# Nanobody edits at a helix and strand of a RelE/StbE toxin

A tryptophan on a strand near the N terminus is the most distinctive residue of this site on the bacterial RelE/StbE replicon stabilization toxin. The binder is a 124-residue nanobody, numbered sequentially rather than by an antibody scheme. All structures and binding outcomes here come from prediction, not measurement.

Target: MSKDNTHKITWTNKAQKDLRKIPINNVKQILIKIDELEHPRNKWSKKIEKLAKHQYDYRMRVGNYRVMFDLNKTAKIVHIEKIGKRDGNTY

Starting design: QVQLVESGGGLVQAGGSLRLSCAASERTSIRIQSGWFRQAPGKEREFVAAIRWASGRTDYADSVKGRFTISRDNNKNTISLQMNSLKPEDTAVYYCAAAPVFVDMSDPELYAHWGQGTQVTVSS

In silico complex, binder last:
């Protein structure tokens, strides 16, 4: 993989706090998918949706969880904003 | 809090091998991103190797590539560093470190938890 397109993962305090509330087996699956975001692709997985008119750029589905993140291609940063659960539970 | 304990250091002749281990008191924190750093007298702490547990992705300092191998034990809260073809320049205190999220693998300032260190001395 080219070093030139590798993106740095950064995290809000909210996202870090969200992770600590999630059961470890789900955290493992979420982290596998976040690790993949370091290498942005021309075609995203069906689990990743670009959000229109939203405070966050993207939403990634991981099981019952949603990872909200922003992508800055110029700075090569993937910024993890929050992690929530789909079933209406609030973190 | 997470406590990290290194073991396996010692005195070895140049060209020899050592295996370092790092155990965590609790399973949760070491199992995100962890690694090894080292510090020789009068020098800054430098990156040696790191691993992201979920994916198995690793990174190494250029000075140790091909000689050192980091690994994790999925059944225990441990990481190891196999050090082969040791050189006097590898002499240092080796520290185990862990981060609660993914951070730049090579930046020691971003790791939250640290062990007390184990001395590795490579005699010429």
């Amino acid at each position: 993989m080219s070093k030139d397109n590798t993106h740095k993962i950064t995290w809000t305090n909210k996202a870090q706090k969200d992770l600590r509330k999630i059961p470890i087996n789900n955290v493992k699956q979420i982290l596998i998918k976040i690790d993949e975001l370091e290498h942005p692709r021309n075609k995203w997985s069906k689990k990743i949706e670009k959000l229109a008119k939203h405070q966050y750029d993207y939403r990634m589905r991981v099981g019952n969880y949603r990872v909200m993140f922003d992508l800055n291609k110029t700075a090569k940063i993937v910024h993890i904003e929050k992690i929530g659960k789909r079933d209406g539970n609030t973190y | 809090q997470v406590q990290l304990v290194e073991s396996g250091g010692g005195l070895v002749q140049a060209g020899g091998s050592l295996r370092l281990s790092c155990a965590a008191s609790e399973r949760t924190s070491i199992r995100i991103q962890s690694g090894w750093f080292r510090q020789a007298p009068g020098k800054e702490r430098e990156f040696v190797a790191a691993i992201r547990w979920a994916s198995g992705r690793t990174d190494y300092a250029d000075s140790v590539k091909g000689r050192f191998t980091i690994s994790r034990d999925n059944n225990k809260n441990t990481i190891s560093l196999q050090m082969n073809s040791l050189k006097p320049e590898d002499t240092a205190v080796y520290y185990c470190a862990a981060a609660p999220v993914f951070v730049d693998m090579s930046d020691p300032e971003l790791y939250a938890h640290w062990g007390q260190g184990t001395q590795v001395t490579v005699s010429s």

## The three binder loops

The starting design, which has no reliable modelled pose, is the current lead at the outset. Combining Ile32→Val in CDR1, Arg52→Leu and Arg57→Glu in CDR2, and Phe102→Ala in CDR3 is a predicted loss for binding. Neither design docks convincingly, so contacts cannot explain the difference.

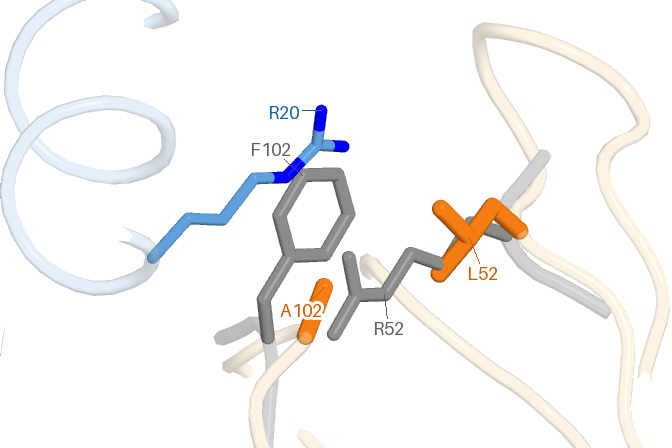
Phe102→Ala and Arg52→Leu near target Arg20, with the old binder laid onto the new pose (old side chains gray, new ones orange, target residues blue). Throughout, dashed lines are the polar contacts of just the one model drawn; the text counts only contacts that most of the models share.

With Ser55→Thr in CDR2, the binder is predicted to underperform the current lead. The edit adds a methyl group beside the hydroxyl, but the pose remains uncertain and offers no explanation.

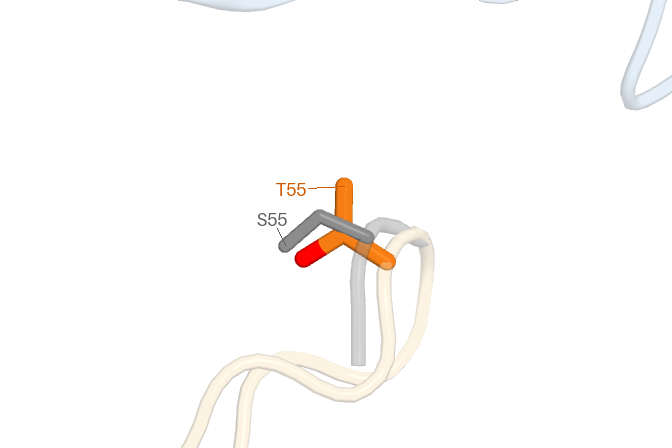
Ser55→Thr, with the old binder laid onto the new pose and no target residue close enough to draw.

For Ile32→Met, predicted binding is greatly improved, and this variant becomes the current lead. A defined pose appears, although Met32 has no persistent target contact. The flexible, unbranched side chain may act indirectly through the shape of CDR1.

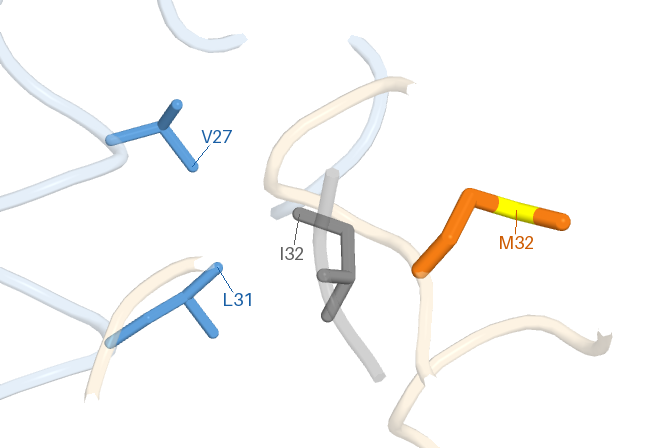
Ile32→Met beside target Val27 and Leu31.

## The tryptophan patch and neighboring helix

Phe102→Ile is a large predicted loss for binding. The binder's phenyl ring lies against target Trp11, Gln16 and Arg20, and with isoleucine no credible pose remains. In this arrangement, a flat ring probably covers the patch better than a branched chain.

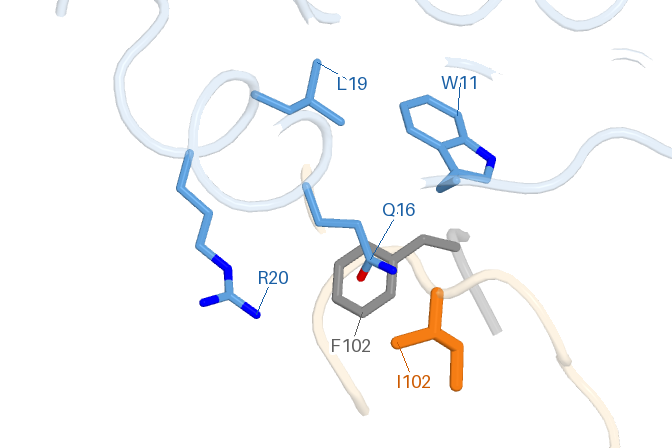
Phe102→Ile with target Trp11, Gln16, Leu19 and Arg20.

With Ala54→Glu in CDR2, the binder is expected to fall far below the current lead. The alanine rests on target Leu31, whereas the variant cannot be placed reliably. A long, charged side chain plausibly suits this close hydrophobic contact poorly.

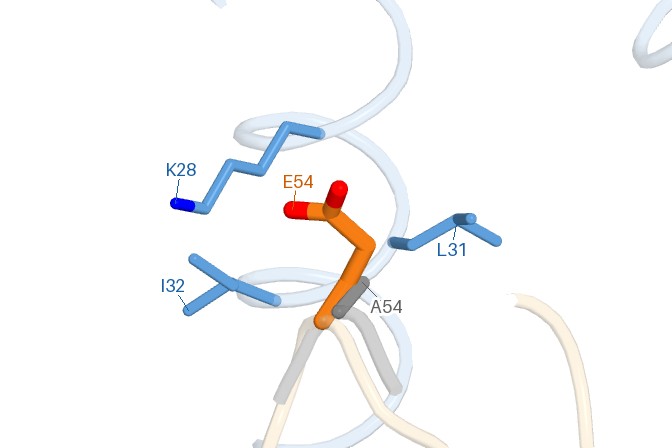
Ala54→Glu laid onto the earlier pose, near target Lys28, Leu31 and Ile32.

For Arg52→Tyr, Arg57→Asn, Val101→Gly and Phe102→His together, predicted binding is much weakened, and the pose dissolves. In the current lead, Arg52 forms salt bridges with target Asp35 and Glu38, Arg57 pairs with Glu38, and Val101 grazes Trp11, Leu19 and Leu31. The variant removes both charges and reduces the nonpolar surface of CDR3, so no single cause is identifiable.

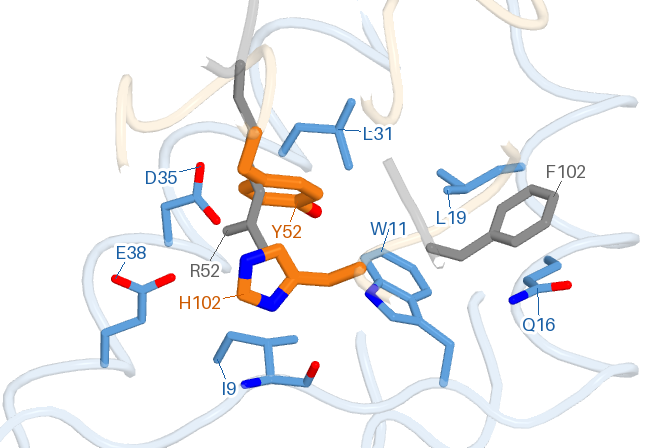
Phe102→His and Arg52→Tyr with target residues including Trp11, Leu31, Asp35 and Glu38.

The set Arg31→Tyr, Ser55→Thr, Phe102→Asp and Pro108→Glu is a large predicted loss, with no dependable pose. Binder Arg31 hydrogen-bonds to the backbone of target Leu19 and Ile22 and leans on Val27. Ser55 touches target Ile32 and hydrogen-bonds to Asp35, while Pro108 has no stable contact. Disturbing either polar residue could contribute, as could placing a carboxylate by Trp11.

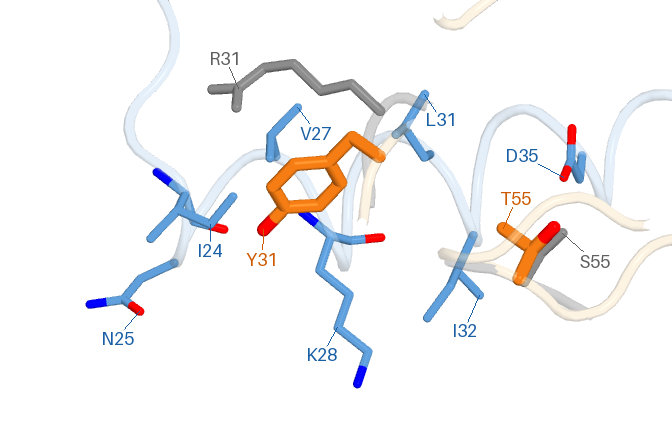
Arg31→Tyr and Ser55→Thr laid onto the earlier pose, near target residues including Val27, Ile32 and Asp35.

With Phe102→Ser alone, the binder is predicted to do far worse than the current lead and no longer settles on the target. A small polar side chain presumably cannot replace the ring's packing against target Trp11, Gln16 and Arg20.

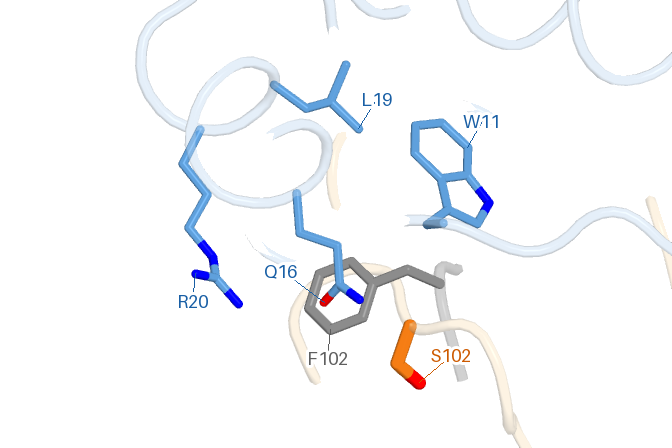
Phe102→Ser with target Trp11, Gln16, Leu19 and Arg20.

## Across the CDR1, CDR2 and CDR3 contacts

For Ser29→Phe in CDR1, predicted binding is improved, and the edit joins Met32 in the current lead. Neither side chain touches the target consistently, so the effect seems indirect. Binder Ala54 gains contact with target Lys28, while binder Ile30 leaves Val27 and Phe102 leaves Arg20.

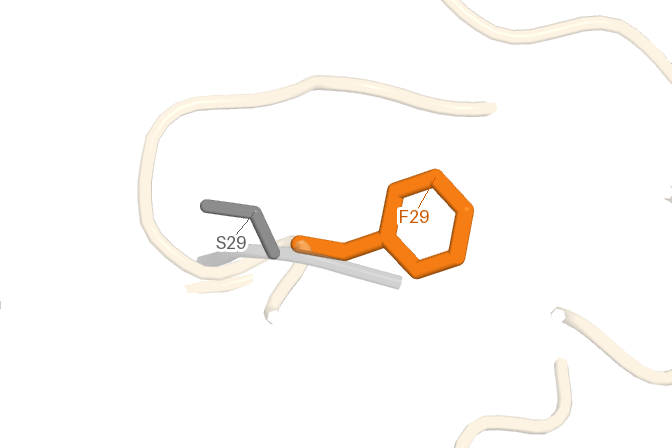
Ser29→Phe, with no target residue close enough to draw.

Phe102→Ile on this background is a large predicted loss for binding. The ring now rests on target Trp11 and Gln16, and its replacement leaves the docking unresolved. This arrangement still appears to depend on the aromatic contact.

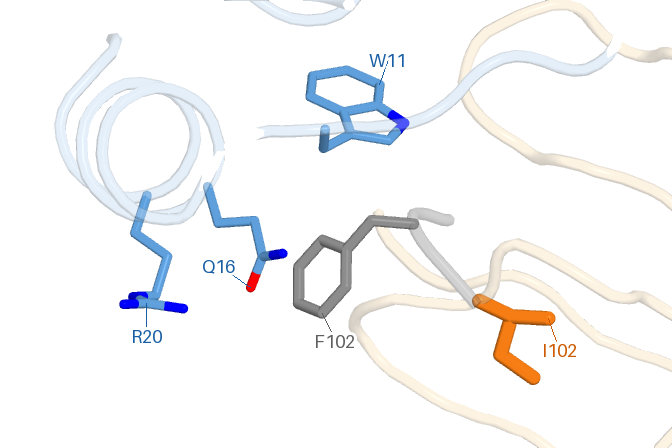
Phe102→Ile laid onto the earlier pose, near target Trp11, Gln16 and Arg20.

With Arg52→Tyr, Ala54→Val, Ser55→Tyr and Arg57→Lys in place, the binder is predicted to trail the current lead badly, and has no trustworthy pose. Lysine preserves one positive charge, but tyrosine cannot reproduce the salt bridges from Arg52 to target Asp35 and Glu38. Larger residues at binder positions 54 and 55 may also crowd the helix.

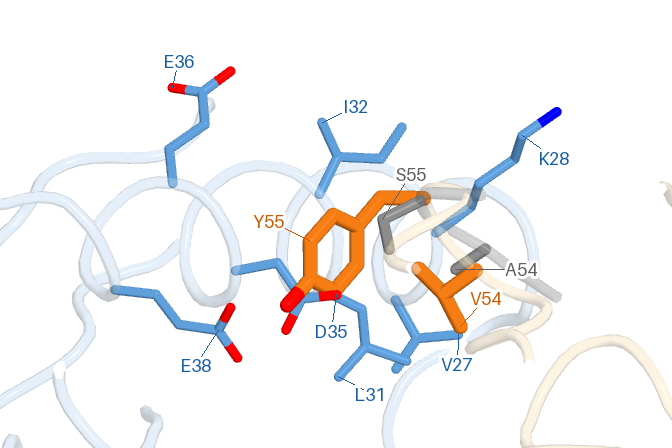
Ser55→Tyr and Ala54→Val laid onto the earlier pose, near target residues including Lys28, Leu31, Ile32 and Asp35.

For Ile30→Tyr, Arg31→Ile, Ser55→Thr and Pro100→Val together, predicted binding is sharply weakened, and the pose shifts. Binder position 30 moves from target Lys28 to Arg20, position 31 loses its hydrogen bonds, and Thr55 stays against Ile32 and Asp35 without the serine's bond. Val100 only brushes Gln16 and Arg20.

Binder Phe29, Met32 and Val101 gain packing on target Ile24, Leu31 and Trp11, respectively. This apparently fails to offset the losses, which include Phe102 leaving Trp11 and Gln16, and Arg57 its packing on Glu38.

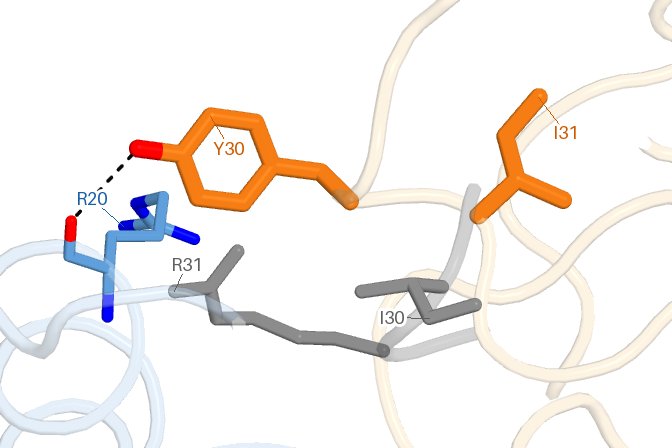
Arg31→Ile and Ile30→Tyr near target Arg20, with the old binder laid onto the new pose.

Ser55→Gln is a large predicted loss for binding, leaving no well-defined pose. Glutamine can donate hydrogen bonds, but it is probably too long for the space where the serine meets target Ile32 and Asp35.

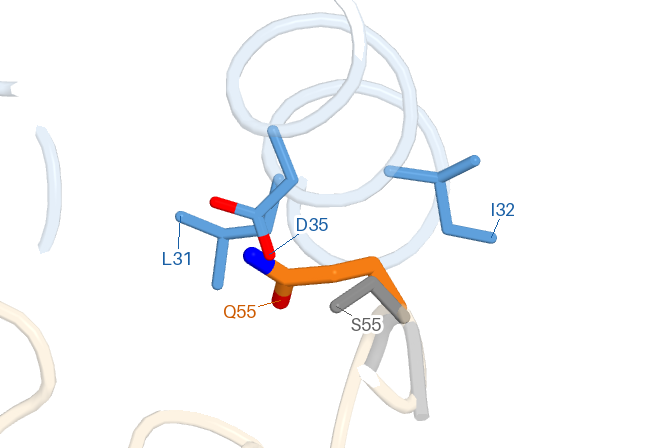
Ser55→Gln laid onto the earlier pose, near target Leu31, Ile32 and Asp35.

With Arg31→Leu, Met32→Ile, Phe102→Ile and Val103→Thr in place, the binder is predicted to outperform the current lead by a wide margin, and all four edits are carried forward. The pose shifts. Ile102 packs against target Leu31, Ile34 and Asp35, and its backbone hydrogen-bonds to Trp11. Thr103 bonds to the backbone of target Ile9, where the valine had no steady partner.

The restored binder Ile32 reaches target Leu31, and binder Trp53 settles on Ile24, Lys28 and Leu31. Binder position 31 gives up its contacts, and Ile30, Ser55 and Arg57 lose their packing on target Lys28, Ile32 and Glu38, respectively. No edit can be credited alone, but isoleucine at 102, twice unfavorable by itself, seems to suit this new position between strand and helix.

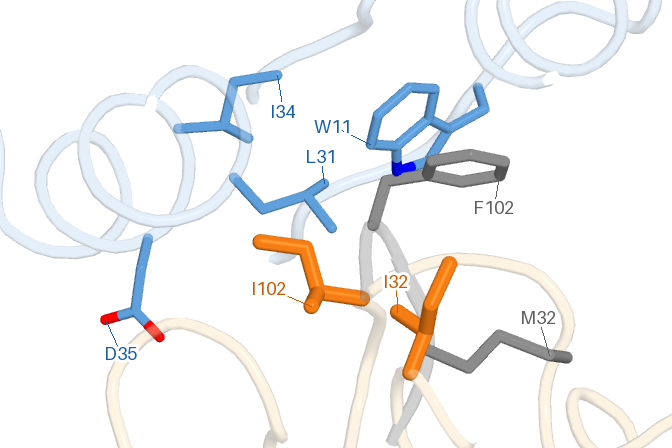
Phe102→Ile and Met32→Ile near target Trp11, Leu31, Ile34 and Asp35, with the old binder laid onto the new pose.

## The helix face and strand edge

For Ile30→Leu, Arg52→Leu, Ala54→Gly and Ser55→Asn together, predicted binding is greatly weakened, and the binder cannot be placed with confidence. In the current lead, Ile30 touches target Ile24 and Ala54 touches Lys28 and Leu31. Losing the salt bridges from Arg52 and the alanine's methyl, or altering the Ser55 bond to Asp35, could each contribute.

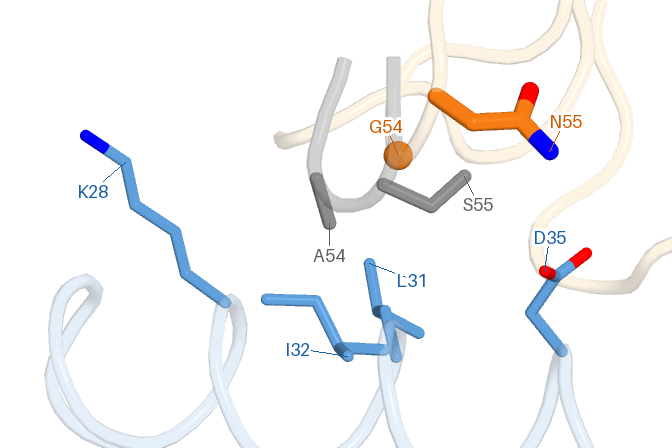
Ser55→Asn and Ala54→Gly with target Lys28, Leu31, Ile32 and Asp35.

Val101→Leu is a predicted loss for binding, although both side chains contact target Trp11 and Gln16. Binder Ile102 trades target Ile34 for Ile9, and Thr103 loses its hydrogen bond to the Ile9 backbone. The longer residue may nudge CDR3 out of alignment with the strand.

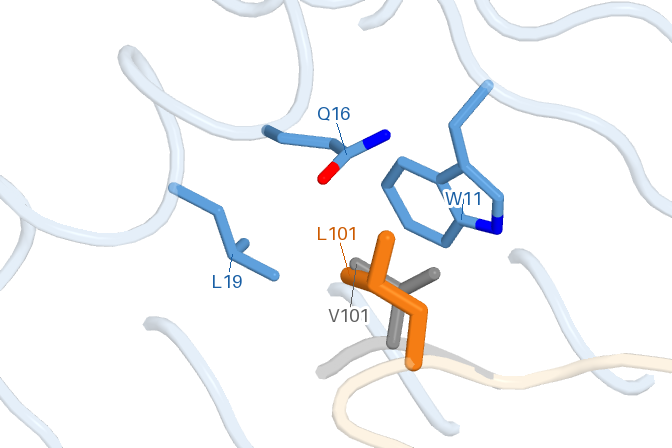
Val101→Leu with target Trp11, Gln16 and Leu19.

With Thr28→Asn in CDR1, the binder is predicted to roughly match the current lead, which is retained. Neither polar residue makes a lasting target contact, consistent with a position outside the interface.

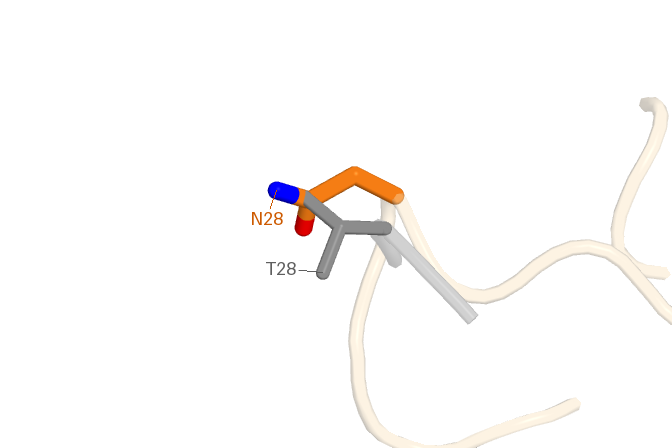
Thr28→Asn, with no target residue close enough to draw.

For Ile30→Leu alone, predicted binding is essentially unchanged, and the edit is not kept. Both isomers lie against target Ile24, suggesting that this contact tolerates either shape. Binder Lys65 also approaches the like-charged target Lys3, without evident cost.

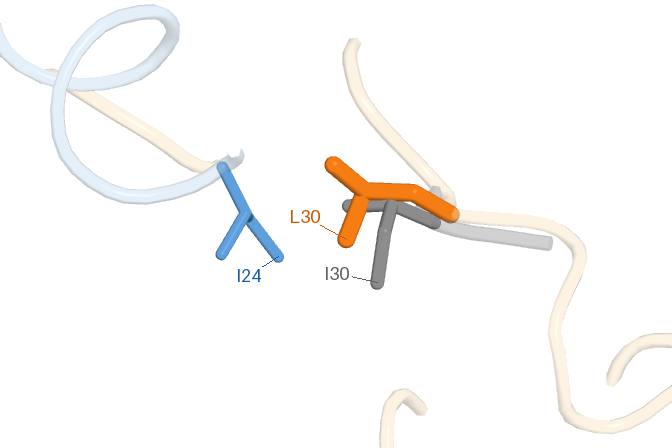
Ile30→Leu beside target Ile24.

Ser55→His is a large predicted loss for binding. The serine packs against target Asp35 and hydrogen-bonds to it, whereas histidine only skims Ile32 and Asp35. The ring is probably too bulky to reproduce the hydroxyl's close approach.

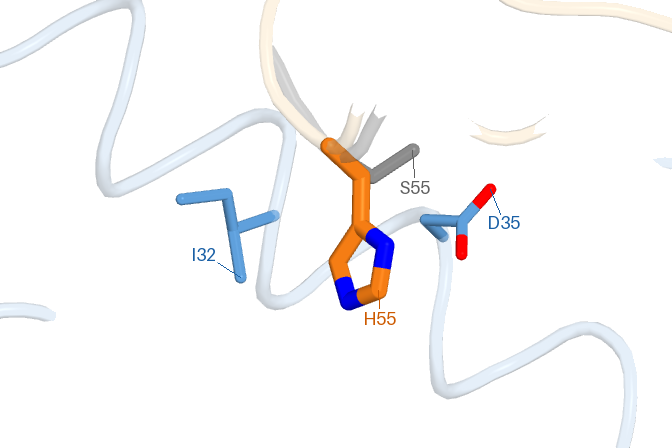
Ser55→His with target Ile32 and Asp35.

## The assembled interface

The best design overall carries Ser29→Phe, Arg31→Leu, Phe102→Ile and Val103→Thr, with binder position 32 back at isoleucine. Its interface is confidently modelled, and its predicted binding far exceeds that of the starting design.

Final design: QVQLVESGGGLVQAGGSLRLSCAASERTFILIQSGWFRQAPGKEREFVAAIRWASGRTDYADSVKGRFTISRDNNKNTISLQMNSLKPEDTAVYYCAAAPVITDMSDPELYAHWGQGTQVTVSS

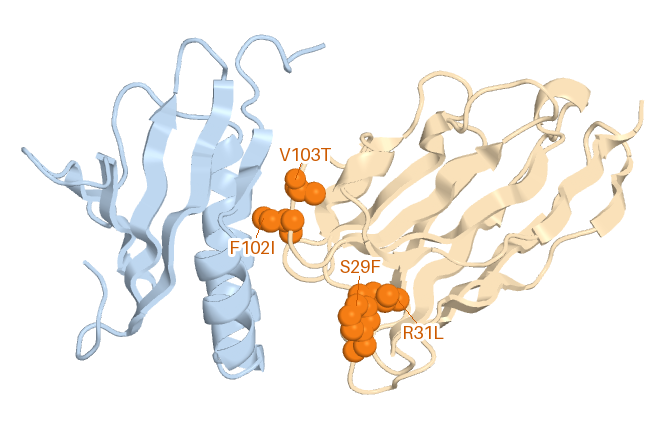
The final complex, with the target pale blue, the binder pale orange and side chains that differ from the start as orange spheres.

The predictions favor hydrophobic cover for target Ile24, Lys28 and Leu31, supplied by binder Ile30, Ile32, Trp53 and a small Ala54. Target Asp35 and Glu38 are met by positive charge, with Arg52 bridging both and Arg57 pairing with Asp35, although neither arginine is tested alone. Asp35 also favors a compact hydroxyl at binder position 55, where every variant replacing serine fares worse.

Along the strand, the predictions favor Val101 against target Trp11, a branched aliphatic residue at 102 reaching Leu31 and Ile34, and Thr103 bonding to the Ile9 backbone. They argue against enlarging binder positions 55 or 101, placing an acid at 54, or exchanging Phe102 for isoleucine without accompanying edits.